Side-chain substitutions in a nanobody against a DUF480 domain-containing protein

A protein surface rich in charged side chains is difficult to bind, because each charge that loses its water needs a partner in return. The site considered here, on a DUF480 domain-containing protein from Planctomycetota, spreads glutamates and arginines across helices, strands and loops, with a few nonpolar residues among them. All structures and binding outcomes described here are computed, and none comes from an experiment.

Target sequence: MDTSHTEVFPLKSLSRKQRRVLGTLIEKGITTPEQYPLTLKATVTGCNQKNNREPVSNYEEDAVYQVLDELREMGLVAFIQTETGRTERYRHYCRQKLSISEPQLAILTELLLRGRQQLGELRTRASRMCAIDSQDELKTQLKGLLDRQWIRANGPLDRRGVEVDHNLYAPGENHEPLAQLADELPVPAITNKVESVSPSVGGHSVSDKSGSQPVPAAVATNSAIHRLEESHEEMKSRLSALEAQVSALKDALDDLRRQLGA

Starting nanobody sequence: EVQLVESGGGLVQAGGSLRLSCAASGRTDSILRMGWFRQAPGKERTFVARIGIYTGKTYYADSVKGRFTISRDNAKNTVYLQMNSLKPEDTAIYYCAADDSNYSTDDYAYWGQGTQVTVSS

This is the structural model for those sequences.
């Protein structure tokens, strides 16, 4: 029996609202980390923003809360609170649950928020979350996502006009299929079927700007320093416990090998 | 997927005592601390006490210092809150909470269902 299989989170499909809420949490965690984890109100605002979303939505707070709860049941979102905080906030767990690289997370998130795109558009738009410095790097990252079946493409990634989309539509969800790219045919020409979406939101992405006042190097409060020191001490003690556990498992493995004549 | 299950709540007279328990199960390897929060009717959920799972160090909200004691039994993955000299203002739903060190050490990300504590005057 081969027991070396890596357990993979079984992500098969997400509803339209689940894709928007999850994609919003991922995006804001990267692009506006000072506001992340998000409150419910911030999550609603982000889901309904006019730029970087296709389609633009107008979800109500109750609907977004229900979706956050669904994502929590799936293990993709946590409801969190700090010791001094008074309001719940929401954090996604996709990095660890999906075992996904930062460029791959950015690509998947862009597809969750907008849907199908050609590679040039995808690289440009995903780069606002994680730099993708070339089309070759994009294709390398896409290959990993294709192997996981979380995205799909309508042809080889080297073909002109190839489109990519997420592969997480809910069963029975109405969505436009990717048109297959025609091989280069001498005659008659087969046109690529690219469904025109509404004009892309022409809203300006929020530019990187120096709109915040420079803040003097923050001096952590004494209570914040003590909590960091406590966490450091906890991690050191955990490391010692894990080292002891590894040593014990090594000894047990050596004993088992001797029993099996190794 | 950590599950936290509280028990030990109930009705008690002012000045009395209760002991709450919280059993943790599932993938508990990532927990560095567990603690208790409480939520009075119509109020926000607030911190009560925490304990470090590996060091055993404790910390208490000012409102409960000297009256409440948090302790742990790591063999059972269980944390206790001994509540003495209870006051009517201690009436609340008490939630067990745990962190997830894979993401943050300042956030409590796992929560129990809560257990009701009612202190009558």
């Amino acid at each position: 029996m081969d027991t070396s299989h890596t357990e993979v989170f079984p992500l098969k499909s997400l509803s339209r609202k689940q894709r928007r809420v999850l994609g919003t949490l991922i995006e804001k965690g990267i692009t506006t980390p000072e506001q992340y984890p998000l409150t419910l109100k911030a999550t609603v605002t982000g889901c309904n923003q006019k730029n970087n979303r296709e389609p633009v939505s107008n979800y109500e707070e109750d609907a977004v809360y229900q979706v956050l709860d669904e994502l929590r049941e799936m293990g993709l979102v946590a409801f969190i609170q700090t010791e001094t905080g008074r309001t719940e906030r929401y954090r996604h767990y996709c990095r660890q649950k999906l075992s996904i690289s930062e460029p791959q997370l950015a690509i998947l998130t862009e597809l969750l928020l907008r849907g199908r795109q050609q590679l040039g558009e995808l690289r440009t738009r995903a780069s606002r979350m994680c730099a993708i410095d070339s089309q070759d790097e994009l294709k390398t990252q896409l290959k990993g996502l294709l192997d996981r079946q979380w995205i799909r493409a309508n042809g080889p990634l080297d073909r002109r006009g190839v489109e990519v989309d997420h592969n997480l539509y809910a069963p029975g969800e109405n969505h436009e299929p990717l048109a297959q790219l025609a091989d280069e045919l001498p005659v008659p020409a087969i046109t690529n079927k690219v469904e025109s979406v509404s004009p892309s939101v022409g809203g300006h992405s929020v530019s990187d700007k120096s709109g915040s006042q420079p803040v003097p190097a923050a001096v952590a409060t004494n209570s914040a320093i003590h909590r960091l020191e406590e966490s450091h001490e906890e991690m050191k003690s955990r490391l010692s416990a894990l080292e002891a556990q590894v040593s014990a498992l090594k000894d047990a493995l050596d004993d088992l090998r001797r029993q099996l004549g190794a | 997927e950590v599950q936290l299950v509280e028990s030990g709540g109930g009705l008690v007279q002012a000045g009395g005592s209760l002991r709450l328990s919280c059993a943790a199960s599932g993938r508990t390897d990532s927990i560095l601390r567990m603690g208790w929060f409480r939520q009075a009717p119509g109020k926000e959920r607030t911190f009560v006490a925490r304990i470090g799972i590996y060091t055993g160090k404790t910390y208490y909200a000012d409102s409960v210092k000297g009256r409440f004691t948090i302790s742990r039994d790591n063999a059972k993955n269980t944390v206790y809150l001994q509540m003495n000299s209870l006051k009517p203002e201690d009436t609340a739903i008490y939630y067990c909470a745990a962190d997830d060190s894979n993401y943050s050490t300042d956030d409590y990300a796992y929560w129990g269902q809560g257990t009701q504590v009612t202190v009558s005057s």

Residues are numbered sequentially along each chain, not by an antibody scheme. In the starting model, the binder's first two complementarity-determining loops, CDR1 and CDR2, meet the target helix around Glu234. CDR3 reaches both that helix and the target strand containing Gln81, where framework residues also make contact. The starting design serves as the current lead until a variant improves on it.

With Asn102→Asp in CDR3, the binder is predicted to hold the target far less tightly. Asn102 rests against target Gln96 and forms a backbone hydrogen bond with it, whereas the variant has no reliable bound arrangement. Since the two side chains are nearly the same shape, the added negative charge or the lost amide is the likely cause.

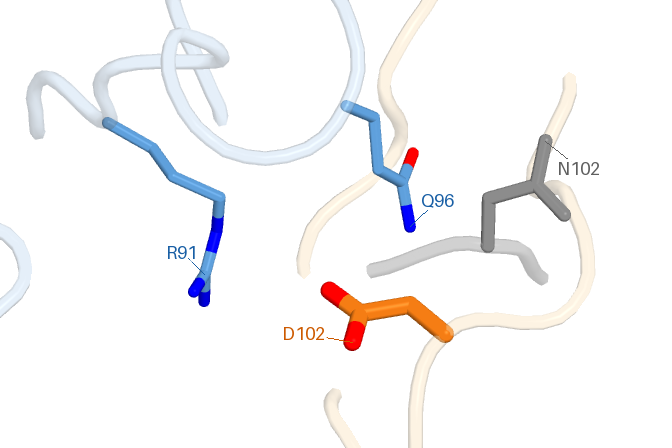
Asn102→Asp overlaid on the earlier pose, with the old side chain in gray, the new one in orange and target Arg91 and Gln96 in blue. In every panel, a dashed line is a polar contact in that particular model; only those that persist from model to model count as bonds in the text.

Introducing Leu32→Val into CDR1 sharply decreases predicted affinity. Leu32 lies against Glu234, Met235 and Arg238 of the target helix, and with valine the binder cannot be placed with confidence. Valine is shorter and branches closer to the backbone, so it may fail to reach the methionine and the nonpolar stems of its charged neighbours.

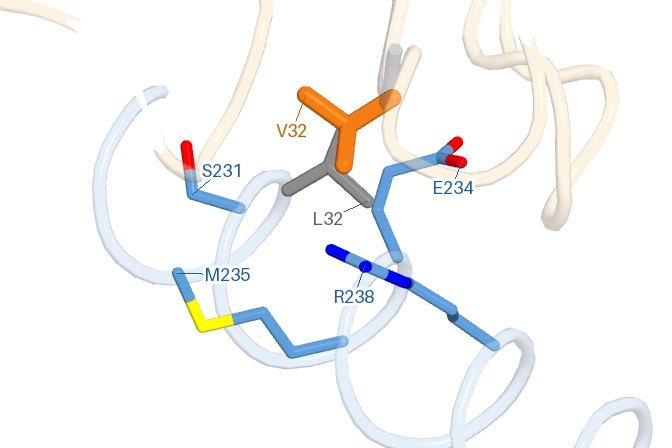
Leu32→Val overlaid on the earlier pose, beside target Ser231, Glu234, Met235 and Arg238.

According to the model, Arg33→Ile in CDR1 probably lowers affinity by a wide margin. Arg33 only grazes target Ser231, and the variant yields no dependable complex. So slight a contact does not explain a loss this large.

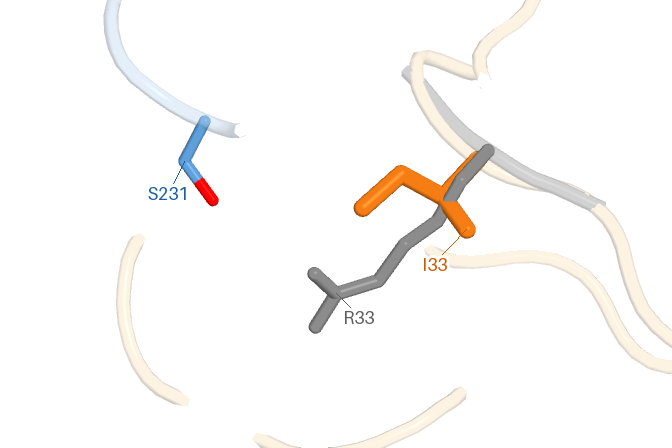
Arg33→Ile superimposed on the earlier pose, with target Ser231.

Ser101→Lys in CDR3 puts predicted binding far below that of the current lead. Ser101 hydrogen-bonds to target Arg238, while the lysine variant has no well-defined position on the target. Replacing a small hydroxyl with a long, positively charged side chain plausibly turns that attraction into repulsion.

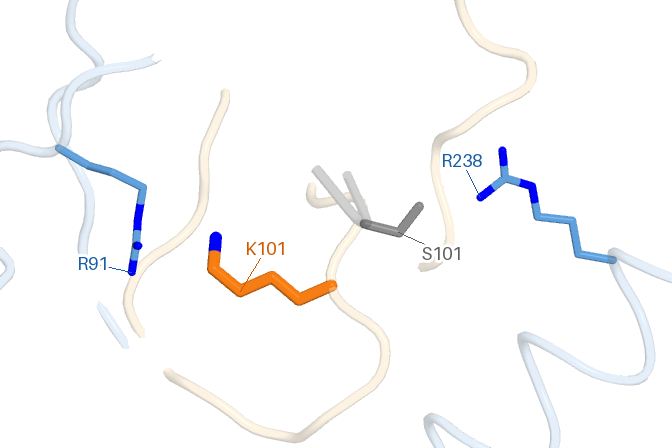
Ser101→Lys overlaid on the earlier pose, with target Arg91 and Arg238.

The likely reading of Gly56→Pro in CDR2 is a loss of predicted affinity. Gly56 brushes target Glu234, and proline makes no lasting target contact. Its ring may restrict a loop whose preceding residues hydrogen-bond to that glutamate. The starting design remains the current lead.

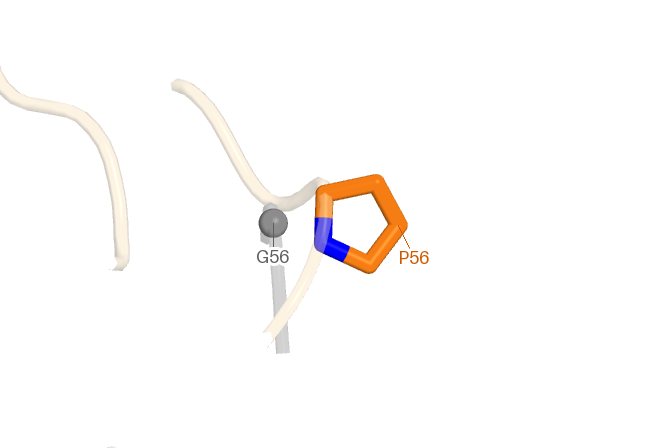
Gly56→Pro, with no target residue near enough to be drawn.

For Ser101→Phe, computed affinity goes up. The serine's hydrogen bond to target Arg238 gives way to packing against both Met235 and Arg238. An aromatic ring suits methionine and arginine side chains alike, and it probably covers more of the helix without the charge that lysine brings. This variant becomes the current lead, and Phe101 is carried forward.

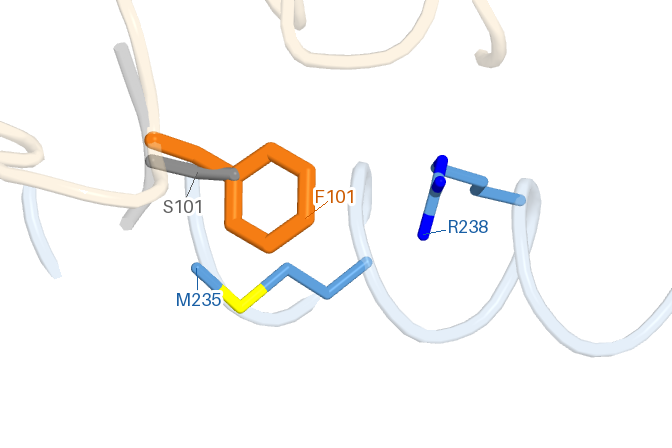
Ser101→Phe beside target Met235 and Arg238.

With Gly52→Arg in CDR2, modelled binding is much weaker. Gly52 makes only glancing contact with target Glu234, and no trustworthy complex emerges for the variant. Although the nearby target glutamates could complement an arginine, there may be no room for one at this point in the loop.

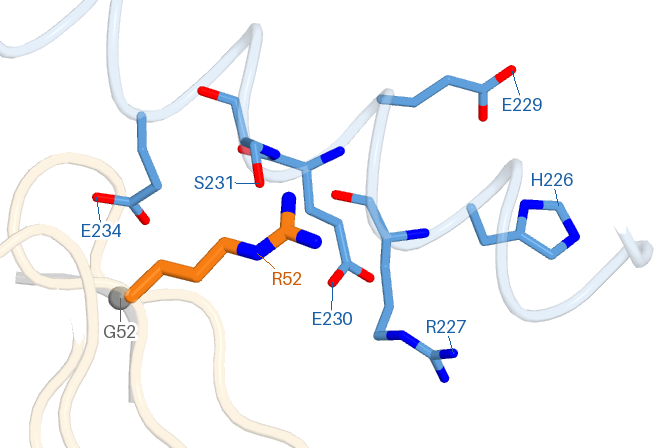
Gly52→Arg overlaid on the earlier pose, near target residues including Arg227, Glu230, Ser231 and Glu234.

Introducing Ala109→Pro into CDR3 greatly reduces expected affinity. Ala109 lightly touches target Ala78, Phe79, Ile80 and Tyr93, whereas the proline variant's placement is uncertain. The adjacent binder residue, Tyr108, pairs its backbone with that of target Gln81. Proline, which is rigid and lacks an amide hydrogen, may distort this stretch of chain.

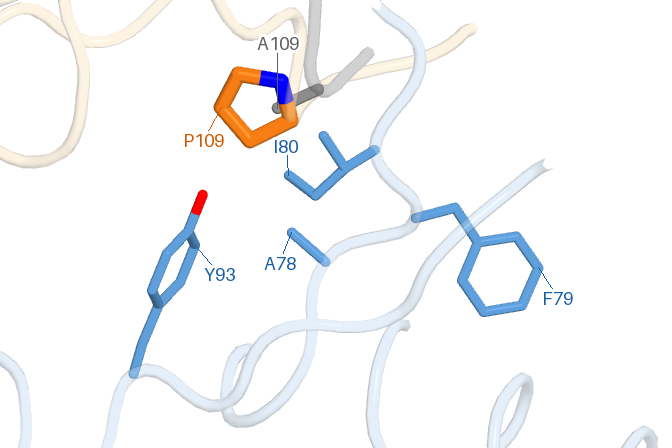
Ala109→Pro with target Ala78, Phe79, Ile80 and Tyr93.

The model indicates that Thr55→Ser in CDR2 probably causes a large drop in affinity. Serine keeps both the backbone and side-chain hydrogen bonds to target Glu234 but loses threonine's packing against Glu233 and Glu234. Elsewhere, binder Leu32 gains contact with target Arg238, and binder Thr46 loses contact with target Arg86. Threonine's methyl group thus seems to matter, perhaps by filling space against the glutamate stems.

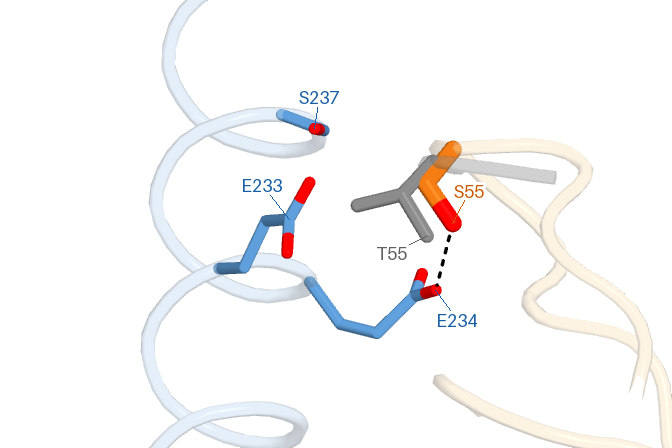
Thr55→Ser beside target Glu233, Glu234 and Ser237.

Arg50→Tyr in CDR2 brings predicted binding steeply down relative to the current lead. Arg50 lies against target Glu83 and forms salt bridges with Glu83 and Glu230, linking a target loop to the helix. The variant has no convincing binding mode, presumably because neutral tyrosine cannot balance those acidic groups.

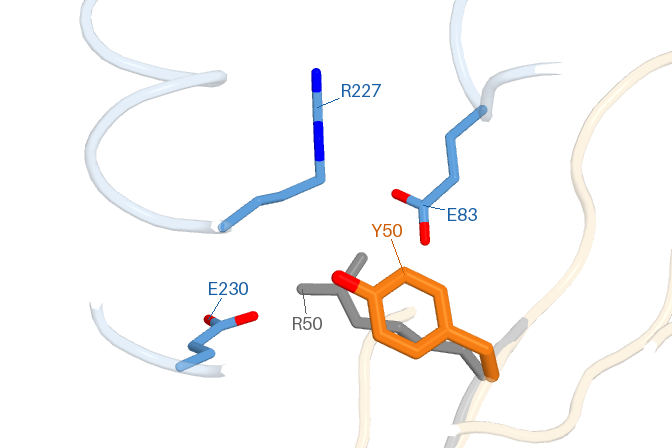
Arg50→Tyr superimposed on the earlier pose, with target Glu83, Arg227 and Glu230.

Asp107→Glu in CDR3 reads as a probable gain in computed affinity. Both residues sit against target Ile80 and form a salt bridge with target Arg91, so the contacts alone do not explain the gain. The extra methylene may let the carboxylate meet the arginine with less strain. The current lead now carries Glu107 together with Phe101.

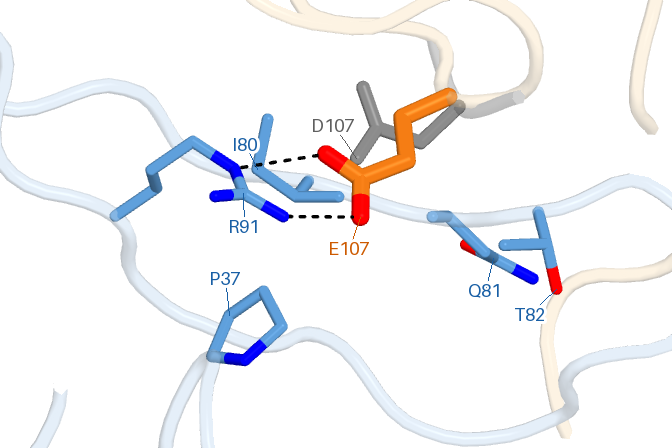
Asp107→Glu among target Pro37, Ile80, Gln81, Thr82 and Arg91.

For Tyr108→Gln in CDR3, computed affinity falls sharply. Besides its backbone pairing with target Gln81, Tyr108 both hydrogen-bonds to and leans on target Glu83. The variant cannot be positioned reliably. Glutamine can also form hydrogen bonds, which suggests that the ring's reach and flat surface are important.

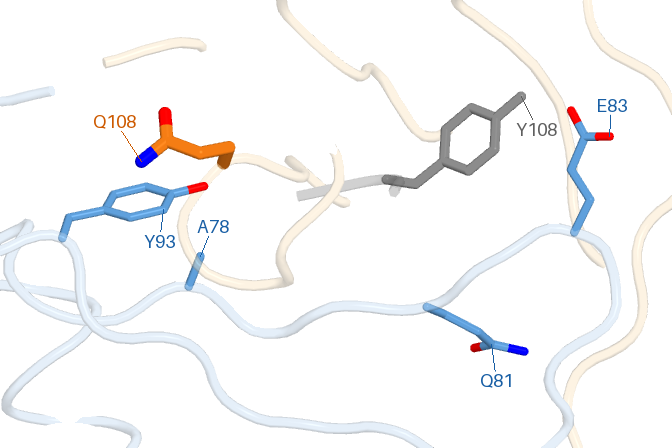
Tyr108→Gln overlaid on the earlier pose, with target Ala78, Gln81, Glu83 and Tyr93.

With Tyr59→Phe in CDR2, the binder is predicted to bind about as tightly as before. Tyr59 has no persistent target contact, and phenylalanine only skims target Glu83. The hydroxyl appears to contribute little at this peripheral position, and the current lead keeps Tyr59.

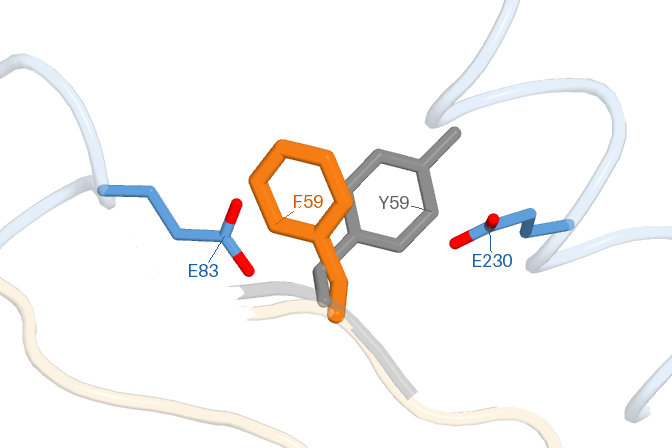
Tyr59→Phe with target Glu83 and Glu230.

Introducing Phe101→Tyr leaves predicted affinity essentially unchanged. Tyrosine retains the packing against target Met235 but not that against Arg238. Taken with the serine and lysine results, this suggests that an aromatic ring beside the methionine is the useful feature. The mutation is not carried forward.

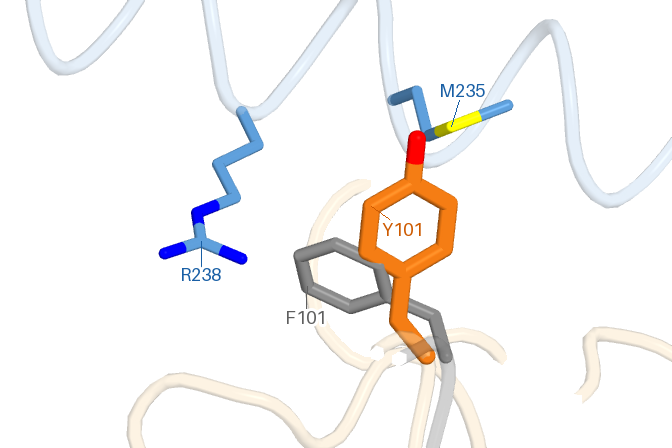
Phe101→Tyr beside target Met235 and Arg238.

The best design overall is Ser101→Phe + Asp107→Glu. It is predicted to bind better than the starting nanobody, with moderate confidence in the modelled interface.

Final sequence: EVQLVESGGGLVQAGGSLRLSCAASGRTDSILRMGWFRQAPGKERTFVARIGIYTGKTYYADSVKGRFTISRDNAKNTVYLQMNSLKPEDTAIYYCAADDFNYSTDEYAYWGQGTQVTVSS

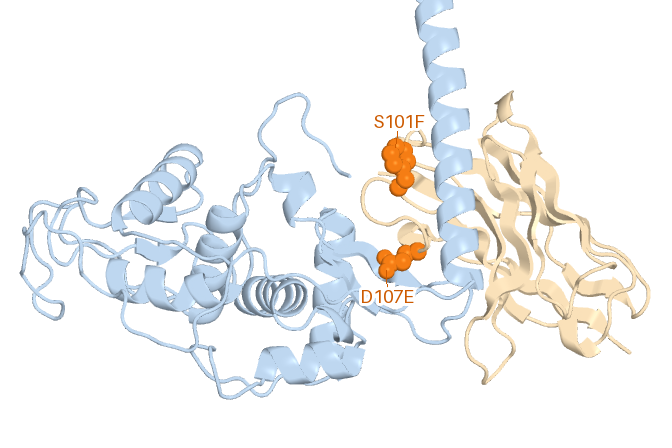
The final complex, with the target in pale blue, the binder in pale orange and binder Phe101 and Glu107 as orange spheres.

The predictions favor a binder that pairs this target's charges while packing closely around them. Along the target helix, that means an aromatic ring at binder position 101 and leucine at 32 against Met235, with threonine at 55 against Glu233 and Glu234. Binder Arg50 bridges target Glu83 and Glu230, glutamate is preferred to aspartate at 107 opposite target Arg91, and binder Tyr108 engages target Gln81 and Glu83. Framework residues Phe37, Arg45, Phe47 and Trp111 add contacts in that region, although no variant tests them.

Binder position 59 accepts tyrosine or phenylalanine, while Arg33 and Asn102 are best retained, on the evidence of a single substitution each. The predictions disfavor lysine at 101, arginine in place of Gly52, proline at 56 or 109, loss of the positive charge at 50, and smaller side chains at 32, 55 or 108.